# Nanobody mutations against the rabbit polymeric immunoglobulin receptor

The starting design was a 118-residue nanobody (VHH) that could not be placed reliably on its target, an Ig-like V-type domain of the rabbit polymeric immunoglobulin receptor. All structures and binding outcomes here were computed, not measured.

Target sequence: PSSIFGPGEVNVLEGDSVSITCYYPTTSVTRHSRKFWCREEESGRCVTLASTGYTSQEYSGRGKLTDFPDKGEFVVTVDQLTQNDSGSYKCGVGVNGRGLDFGVNVL

Starting nanobody: QGQLVESGGGLVQPGGSLRLSCADAGDTSGVYLMAWYRQAPGKERELVARIVVGVLTYYADFVKGRFTISRDNAKSTLYLQMNSLKPEDTAMYYCARISLSTNEILYWGQGTRVTVSA

A model of the two together, with the target as the first chain:
């Protein structure tokens, strides 16, 4: 069975940049599907910070998601990290909470 | 630090087959990402196939349908089965271990040469 796979945990330093790579199956469907990076809230809702063709206000000027469908991977880059960036995130394909995803803890 | 040793290369005619092996002699149990790369003379190393062990495989478009990546965990060995070989497949083939967290190559093997010619 196919799934999304990435790092379970990344350690970051305040002021640094991080690149997080998540891997997905290479199919005709996934090649063109939305890829996303979202942050989980205590409510269980996962709020999108970046996705294919979209960057949230919070990431404006410092974060982005870049898709590499020829390699079955996408990369989330976040610069100028602060303590507020620590948290539980998901990377995935499709719709938040309903698609394929993988949990990533940013410490 | 782990050690990777490739074998199985050689001279083969177009349309032939080879199976490359990559012995994982170091302590790399639980390896998450491994790959085969190749480098033809005068060219950069390029990804041929990648495996996230037990989860996913990836194949470059130029080798899809002809090559199969696999791992035998009991033997700690990564394989590349290469069928329907073409002269364009002539290259040094390297196995690699990739960091899941940084997506960087942790270490390479020394390579095994594949030559496809009449």
């Amino acid at each position: 069975p196919s799934s999304i796979f990435g790092p379970g945990e990344v350690n970051v330093l305040e002021g640094d940049s991080v690149s997080i790579t998540c891997y997905y199956p290479t199919t005709s469907v996934t090649r063109h599907s939305r890829k996303f990076w979202c942050r989980e809230e205590e409510s269980g809702r996962c709020v999108t910070l970046a996705s294919t063709g979209y960057t949230s206000q919070e990431y404006s000027g410092r974060g982005k998601l870049t898709d590499f469908p020829d390699k079955g991977e996408f990369v989330v880059t976040v610069d100028q990290l602060t303590q507020n960036d620590s948290g539980s995130y998901k990377c995935g394909v499709g719709v938040n909470g309903r698609g394929l995803d993988f949990g990533v803890n940013v410490l | 630090q782990g050690q990777l040793v490739e074998s199985g290369g050689g001279l083969v005619q177009p349309g032939g087959s080879l199976r490359l092996s990559c012995a994982d002699a170091g302590d790399t149990s639980g390896v998450y990402l491994m790959a085969w790369y190749r480098q033809a003379p005068g060219k950069e190393r390029e990804l041929v196939a990648r495996i996230v062990v037990g989860v996913l495989t990836y194949y470059a478009d130029f080798v899809k349908g002809r090559f199969t990546i696999s791992r035998d965990n009991a033997k700690s060995t990564l394989y590349l089965q290469m069928n329907s070989l073409k002269p364009e497949d002539t290259a040094m083939y390297y196995c690699a271990r990739i960091s899941l967290s940084t997506n960087e190559i942790l270490y390479w093997g020394q390579g095994t040469r594949v030559t496809v010619s009449a």

Numbering is sequential along each chain and follows no antibody scheme. Each step mutated the baseline, meaning the best nanobody so far, and was compared with it.

## Gly54 to Asp, Leu56 to Ile, Asn103 to Ala

Following these mutations, the nanobody was predicted to bind far more tightly than the start, and it became the baseline. It now had a defined pose, with Ile56 in CDR2 nestled against target Ser3, Ile4, Phe5, Tyr23, Tyr24 and Pro25, a largely hydrophobic patch suited to an aliphatic side chain. Ala103 in CDR3 grazed target Thr21 and Tyr23, while binder Asp54 made no lasting contact. No single mutation could be credited.

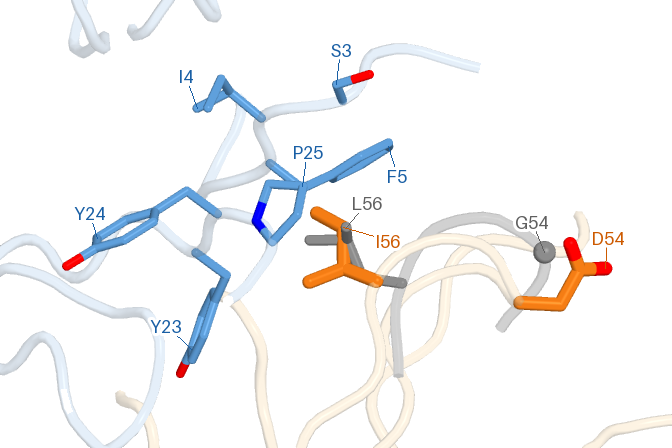
Leu56 to Ile and Gly54 to Asp with target Phe5, Tyr23 and Tyr24, showing old side chains in gray, new ones in orange and target residues in blue. Only one of the repeated predictions is pictured each time, with dashes for its possible hydrogen bonds; only those that persist from model to model count as bonds in the text.

## Leu33 to Phe, Ile56 to Thr, Leu100 to Phe

This variant greatly underperformed the baseline in the prediction and lost its defined pose. Binder Leu33 and Leu100 had both rested on target Tyr23. Larger rings may have crowded that tyrosine, or the smaller, more polar threonine may have covered the hydrophobic patch poorly.

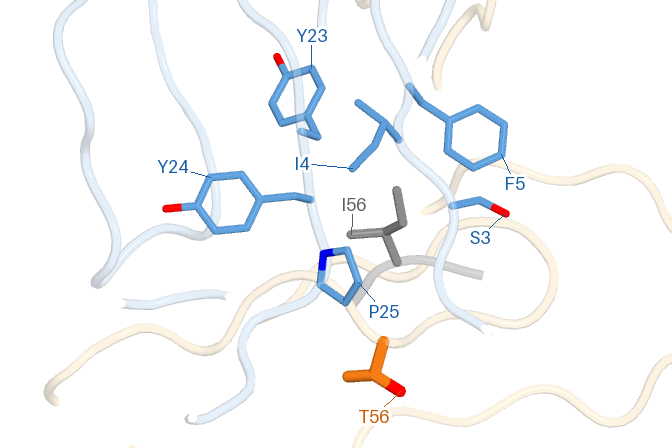
Ile56 to Thr beside target Phe5, Tyr23, Tyr24 and Pro25.

## Val53 to Leu, Tyr58 to Arg

Predicted binding by this double mutant trailed far behind the baseline's, with no reliable placement. Binder Val53 had leaned on target Phe5, and binder Tyr58 on target Asp70 and Lys71. Extra bulk at 53 or a positive charge near the lysine could have been responsible.

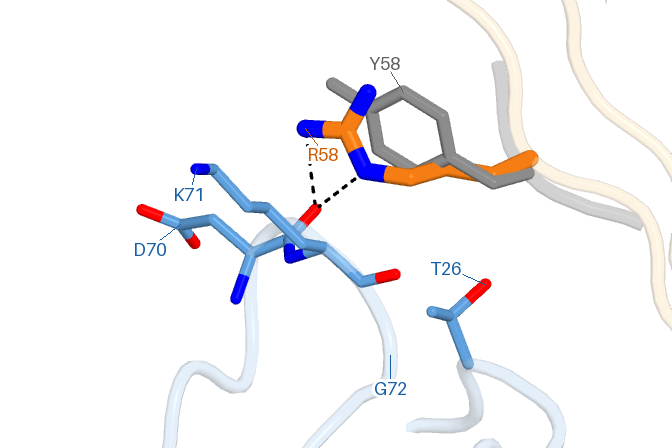
Tyr58 to Arg beside target Asp70 and Lys71.

## Ile56 to Glu

With glutamate at 56, the nanobody was expected to bind far less tightly, and its pose became uncertain. The isoleucine had covered the patch around target Phe5 and Tyr23. Burying a carboxylate there would probably cost its hydration without supplying a charged partner.

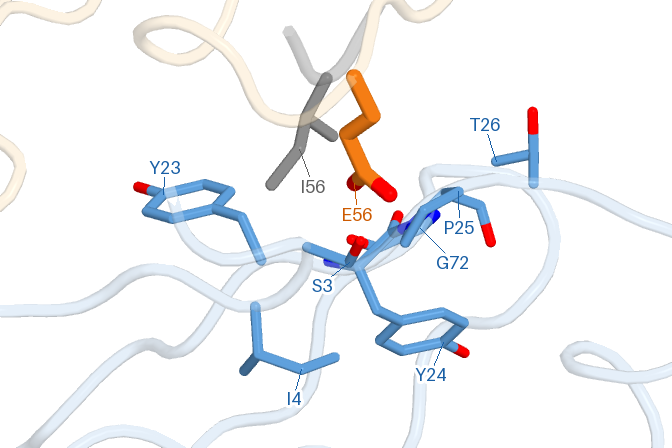
Ile56 to Glu, overlaid on the earlier pose, near target Tyr23, Tyr24 and Pro25.

## Arg50 to Leu, Tyr58 to Ser

This pair underperformed the baseline by a wide computed margin and gave no dependable complex. Binder Arg50 had lain against target Tyr23, hydrogen-bonded to the backbone of target Lys71 and formed a salt bridge with target Glu73. Leucine can make neither polar interaction, and serine lacks the ring that had met target Asp70 and Lys71, so both losses may have mattered.

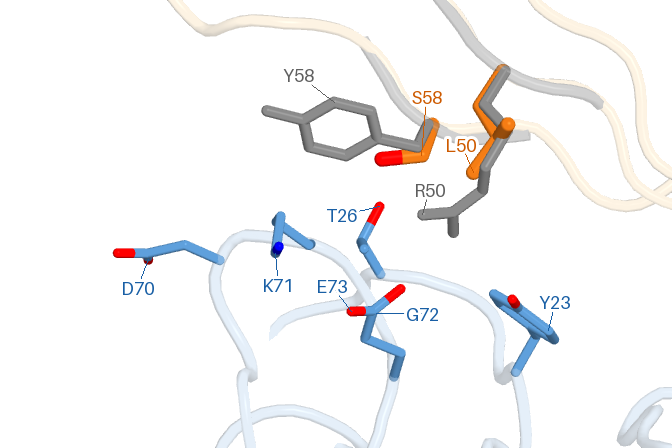
Arg50 to Leu and Tyr58 to Ser, overlaid on the earlier pose, with target Tyr23, Asp70, Lys71 and Glu73.

## Arg50 to Val, Val52 to Ile

Modelled binding by this variant fell far short of the baseline's, and no clear pose emerged. Valine could not replace the arginine's bonds to target Lys71 and Glu73. Isoleucine also added bulk where binder Val52 had fitted against target Phe5 and Tyr23, leaving two plausible causes.

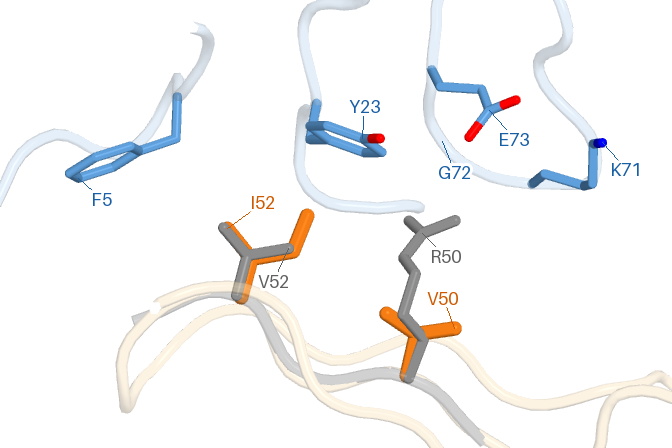
Arg50 to Val and Val52 to Ile, overlaid on the earlier pose, with target Phe5, Tyr23 and Glu73.

## Tyr58 to Ser, Ser101 to Arg

After these mutations, the nanobody was predicted to bind far more weakly and could not be placed with confidence. It lost the ring that had rested on target Asp70 and Lys71. Binder Ser101 had only skimmed target Pro7, Glu9 and Ser19, and any attraction between the new arginine and that glutamate evidently did not rescue the pair.

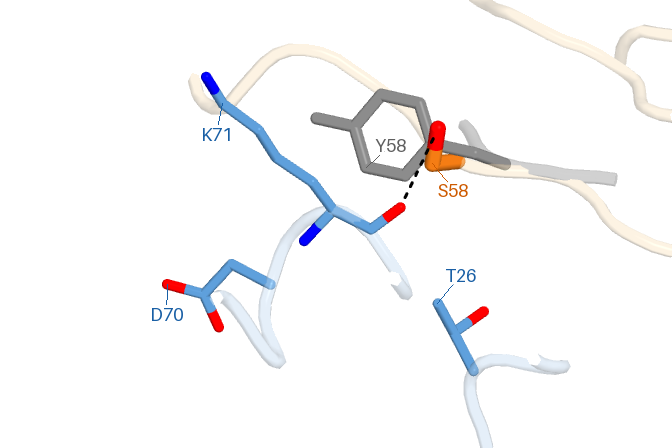
Tyr58 to Ser beside target Thr26, Asp70 and Lys71.

## Ala103 to Pro

The proline variant underperformed the baseline in predicted binding. Both side chains brushed target Thr21 and Tyr23, so the contacts did not explain the drop. Proline's constrained backbone may have suited CDR3 less well.

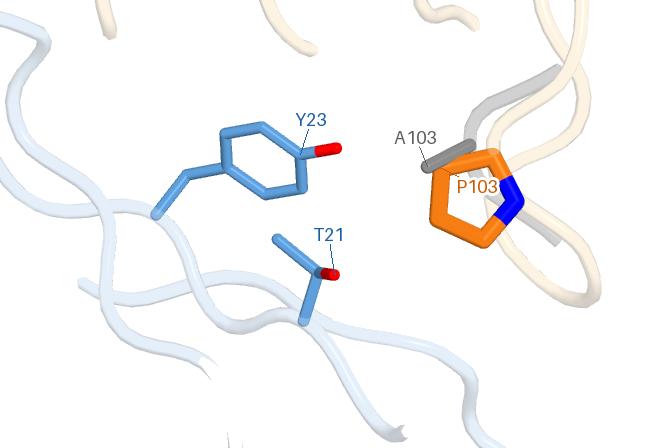
Ala103 to Pro beside target Thr21 and Tyr23.

## Arg50 to Trp

Computed binding by the tryptophan variant lagged far behind the baseline's, and the pose was lost. This step isolated position 50. Tryptophan offers a flat surface for target Tyr23, but it is bulky and uncharged, which suggested that arginine's shape and its salt bridge to target Glu73 mattered.

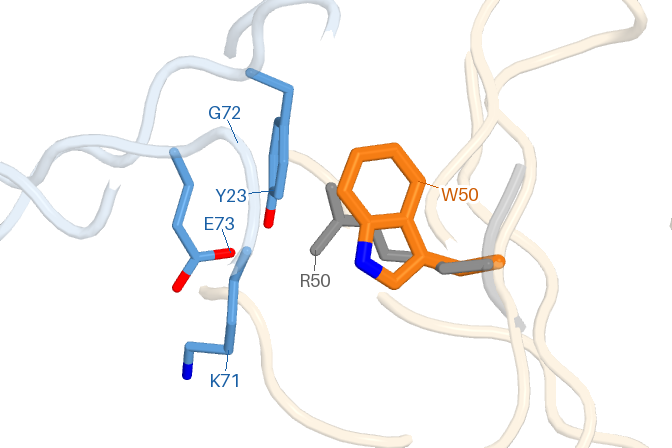
Arg50 to Trp, overlaid on the earlier pose, with target Tyr23, Lys71 and Glu73.

## Leu100 to His

With histidine at 100, the nanobody was expected to bind less tightly. The leucine had pressed against target Tyr23, whereas the histidine met target Phe5. A more polar ring was probably a poorer match for this hydrophobic surface.

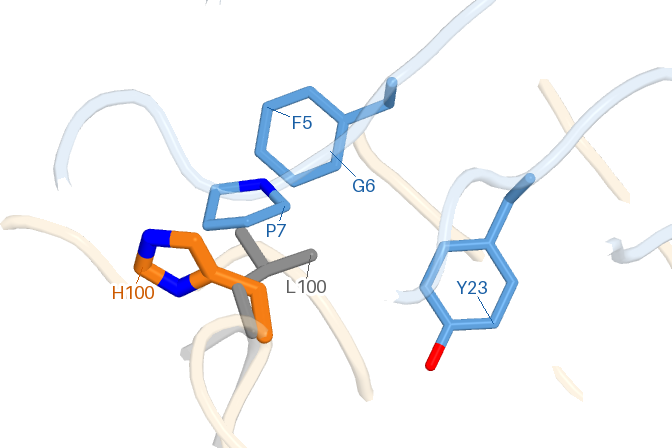
Leu100 to His among target Phe5, Gly6, Pro7 and Tyr23.

## Val53 to Ala, Ile56 to Leu

This variant outperformed the baseline in the prediction, and both mutations were carried forward. Binder Ala53 kept the valine's contact with target Phe5. Binder Leu56, a return to the starting residue, held target Phe5, Tyr23, Tyr24 and Pro25 but gave up Ser3 and Ile4. The gain may have reflected an easier fit of CDR2, though neither mutation was tested alone.

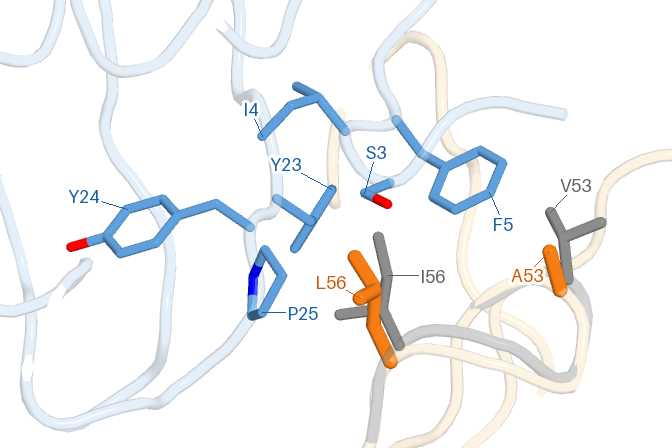
Ile56 to Leu and Val53 to Ala with target Ser3, Ile4, Phe5 and Tyr23.

## Val52 to Met

Predicted binding by the methionine variant trailed the new baseline's by a large margin, with no settled pose. The compact valine had sat against target Phe5 and Tyr23, where a longer, more flexible chain probably lacked room despite being hydrophobic.

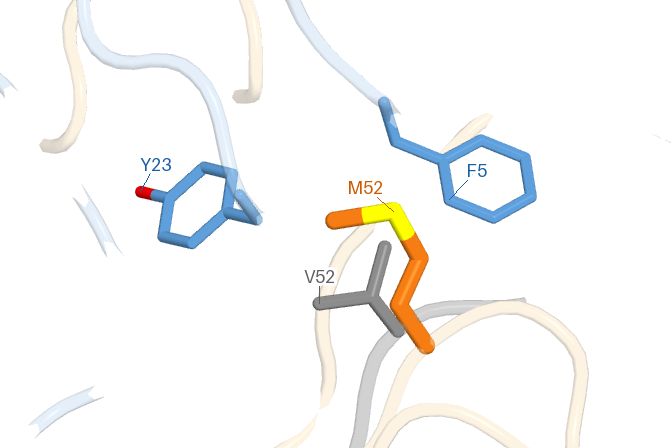
Val52 to Met beside target Phe5 and Tyr23.

## Tyr58 to Asp

Following this mutation, the nanobody was predicted to bind far less tightly and no longer docked convincingly. The tyrosine had lain along target Asp70 and Lys71. Aspartate removed that broad surface and may also have been repelled by target Asp70, despite the neighboring lysine.

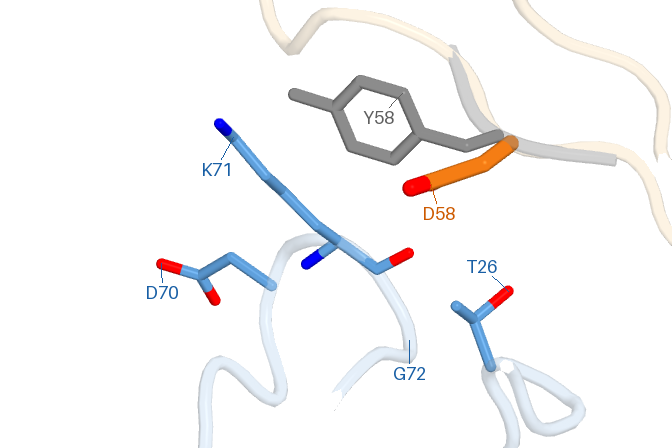
Tyr58 to Asp, overlaid on the earlier pose, near target Asp70 and Lys71.

## Tyr32 to Phe, Thr57 to Ile

This pair was computed to perform much like the baseline and was not kept. Neither aromatic residue at binder position 32 engaged the target steadily, and both residues at 57 only grazed target Thr26, consistent with peripheral roles. Binder Leu100 gained a contact with target Gly6, without evident benefit.

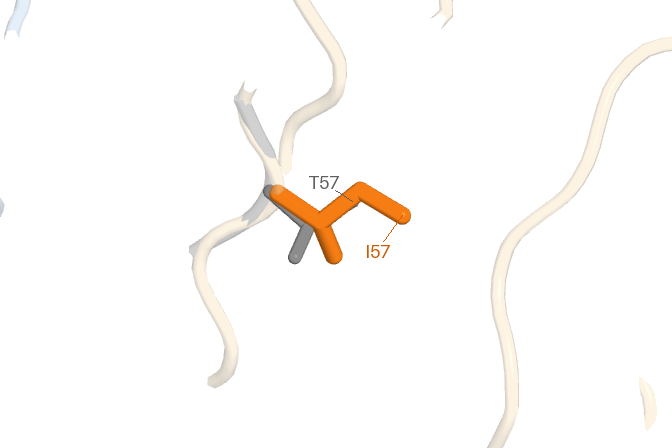
Thr57 to Ile, with no target residue near enough to be drawn.

## Ala103 to Ile

Modelled binding by the isoleucine variant surpassed that of the baseline, which it replaced. Position 103 still touched target Thr21 and Tyr23 only lightly. Elsewhere, binder Val31 gained target Phe102 and binder Leu100 gained target Pro7, while binder Leu33 lost target Tyr23 and binder Tyr58 lost target Asp70. The benefit may therefore have come indirectly, through a shift in how the loops sat.

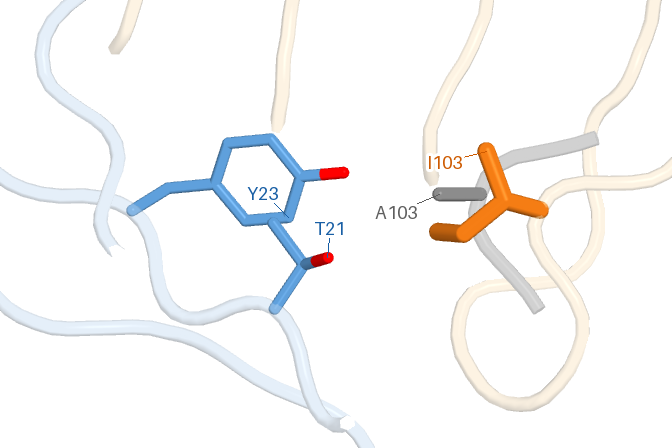
Ala103 to Ile beside target Thr21 and Tyr23.

## Leu56 to His, Tyr58 to Arg

With these mutations, the nanobody was expected to bind far more weakly, and its placement became unreliable. Histidine brought polarity to the patch around target Phe5 and Tyr23, while arginine put a positive charge where the tyrosine had met target Lys71. Either could have disrupted the interface.

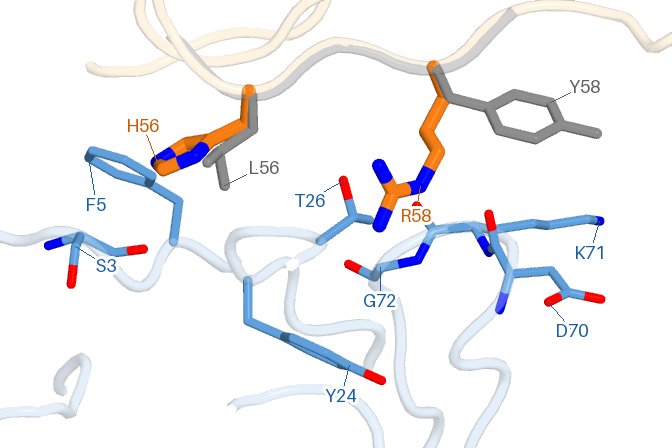
Leu56 to His and Tyr58 to Arg, overlaid on the earlier pose, with target Phe5, Tyr24, Asp70 and Lys71.

## Arg50 to Trp with Ala53, Leu56 and Ile103

Tryptophan at 50 again greatly underperformed the baseline in the prediction, leaving no defined pose. The arginine had retained its contacts with target Tyr23, Lys71 and Glu73, and the intervening mutations apparently had not made it dispensable.

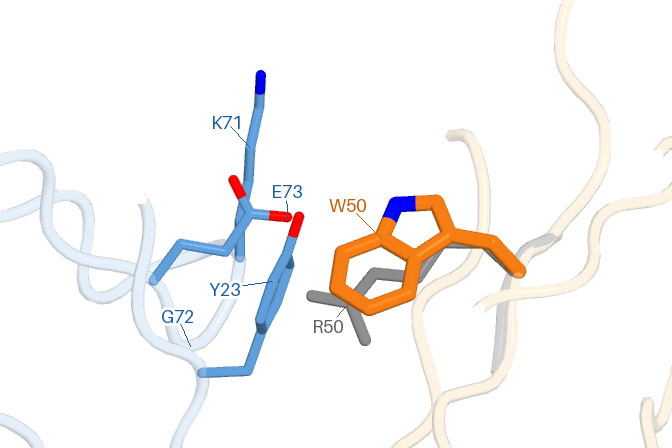
Arg50 to Trp, overlaid on the earlier pose, near target Tyr23, Lys71, Gly72 and Glu73.

## Ala53 to Trp, Leu56 to Met, Ser101 to Leu

Computed binding by this triple mutant fell far below the baseline's, without a trustworthy pose. Binder Ala53 and Leu56 had shared target Phe5, which tryptophan may have crowded. The flexible methionine, or added bulk where binder Ser101 had skimmed target Pro7, Glu9, Val10 and Ser19, could also have contributed.

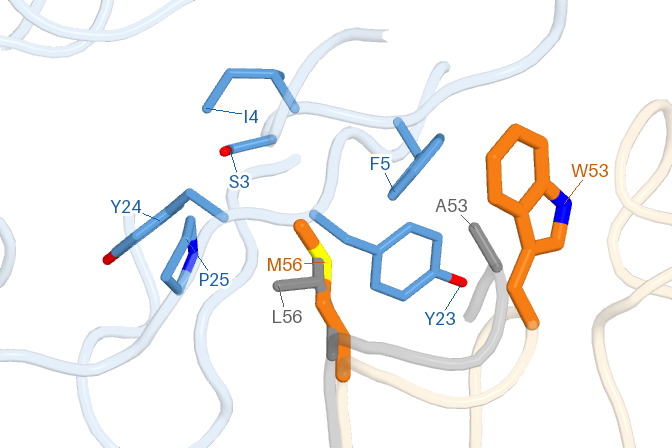
Leu56 to Met and Ala53 to Trp with target Phe5, Tyr23, Tyr24 and Pro25.

## Leu56 to Trp, Ser101 to Arg, Ile103 to Ser

After these mutations, the nanobody was predicted to bind far less tightly, and its pose was unresolved. Tryptophan may have overfilled the leucine's place by target Phe5 and Tyr23. Arginine also added bulk near target Pro7, and serine displaced the favorable isoleucine, so the causes could not be separated.

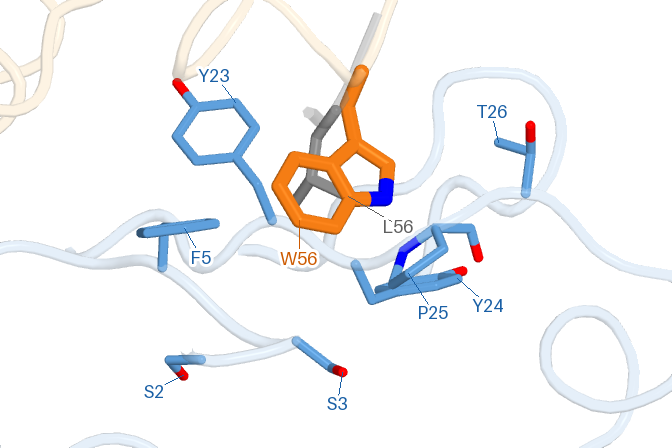
Leu56 to Trp among target Phe5, Tyr23, Tyr24 and Pro25.

## The final design and what the target wants

The best design differed from the start by Val53 to Ala, Gly54 to Asp and Asn103 to Ile. It had a confidently modelled interface and was predicted to bind far better than the start.

Final nanobody: QGQLVESGGGLVQPGGSLRLSCADAGDTSGVYLMAWYRQAPGKERELVARIVADVLTYYADFVKGRFTISRDNAKSTLYLQMNSLKPEDTAMYYCARISLSTIEILYWGQGTRVTVSA

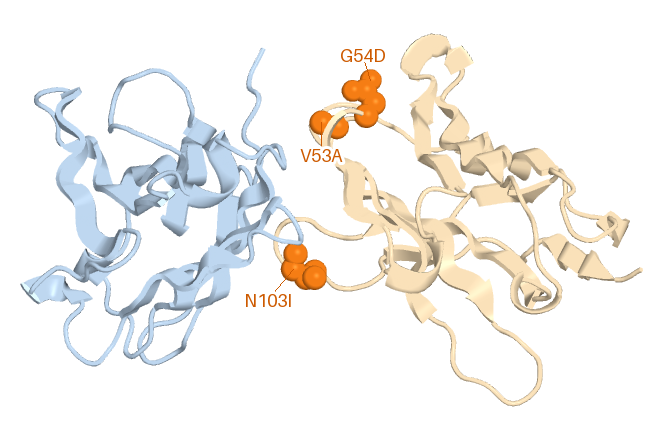
The whole final complex, with the target in pale blue, the nanobody in pale orange and side chains that differ from the start as orange spheres.

The predictions favored small to medium aliphatic side chains around target Phe5 and Tyr23. Binder Val31, Ala53 and Val55 met the phenylalanine, binder Val52 and Leu56 met both rings, and binder Leu100 covered target Gly6, Pro7 and Tyr23. Beside this patch, they favored arginine at binder position 50, bonded to target Glu73 and the Lys71 backbone, and tyrosine at 58, lying against that lysine. At binder position 103, isoleucine was preferred to alanine, and alanine to proline.

Single mutations marked what the predictions disfavored in the binder: tryptophan at 50, the longer methionine at 52, acidic residues at 56 or 58, and histidine at 100. Large aromatics at 53 or 56 and bulkier residues at 101 also looked unfavorable, but were tested only alongside other mutations.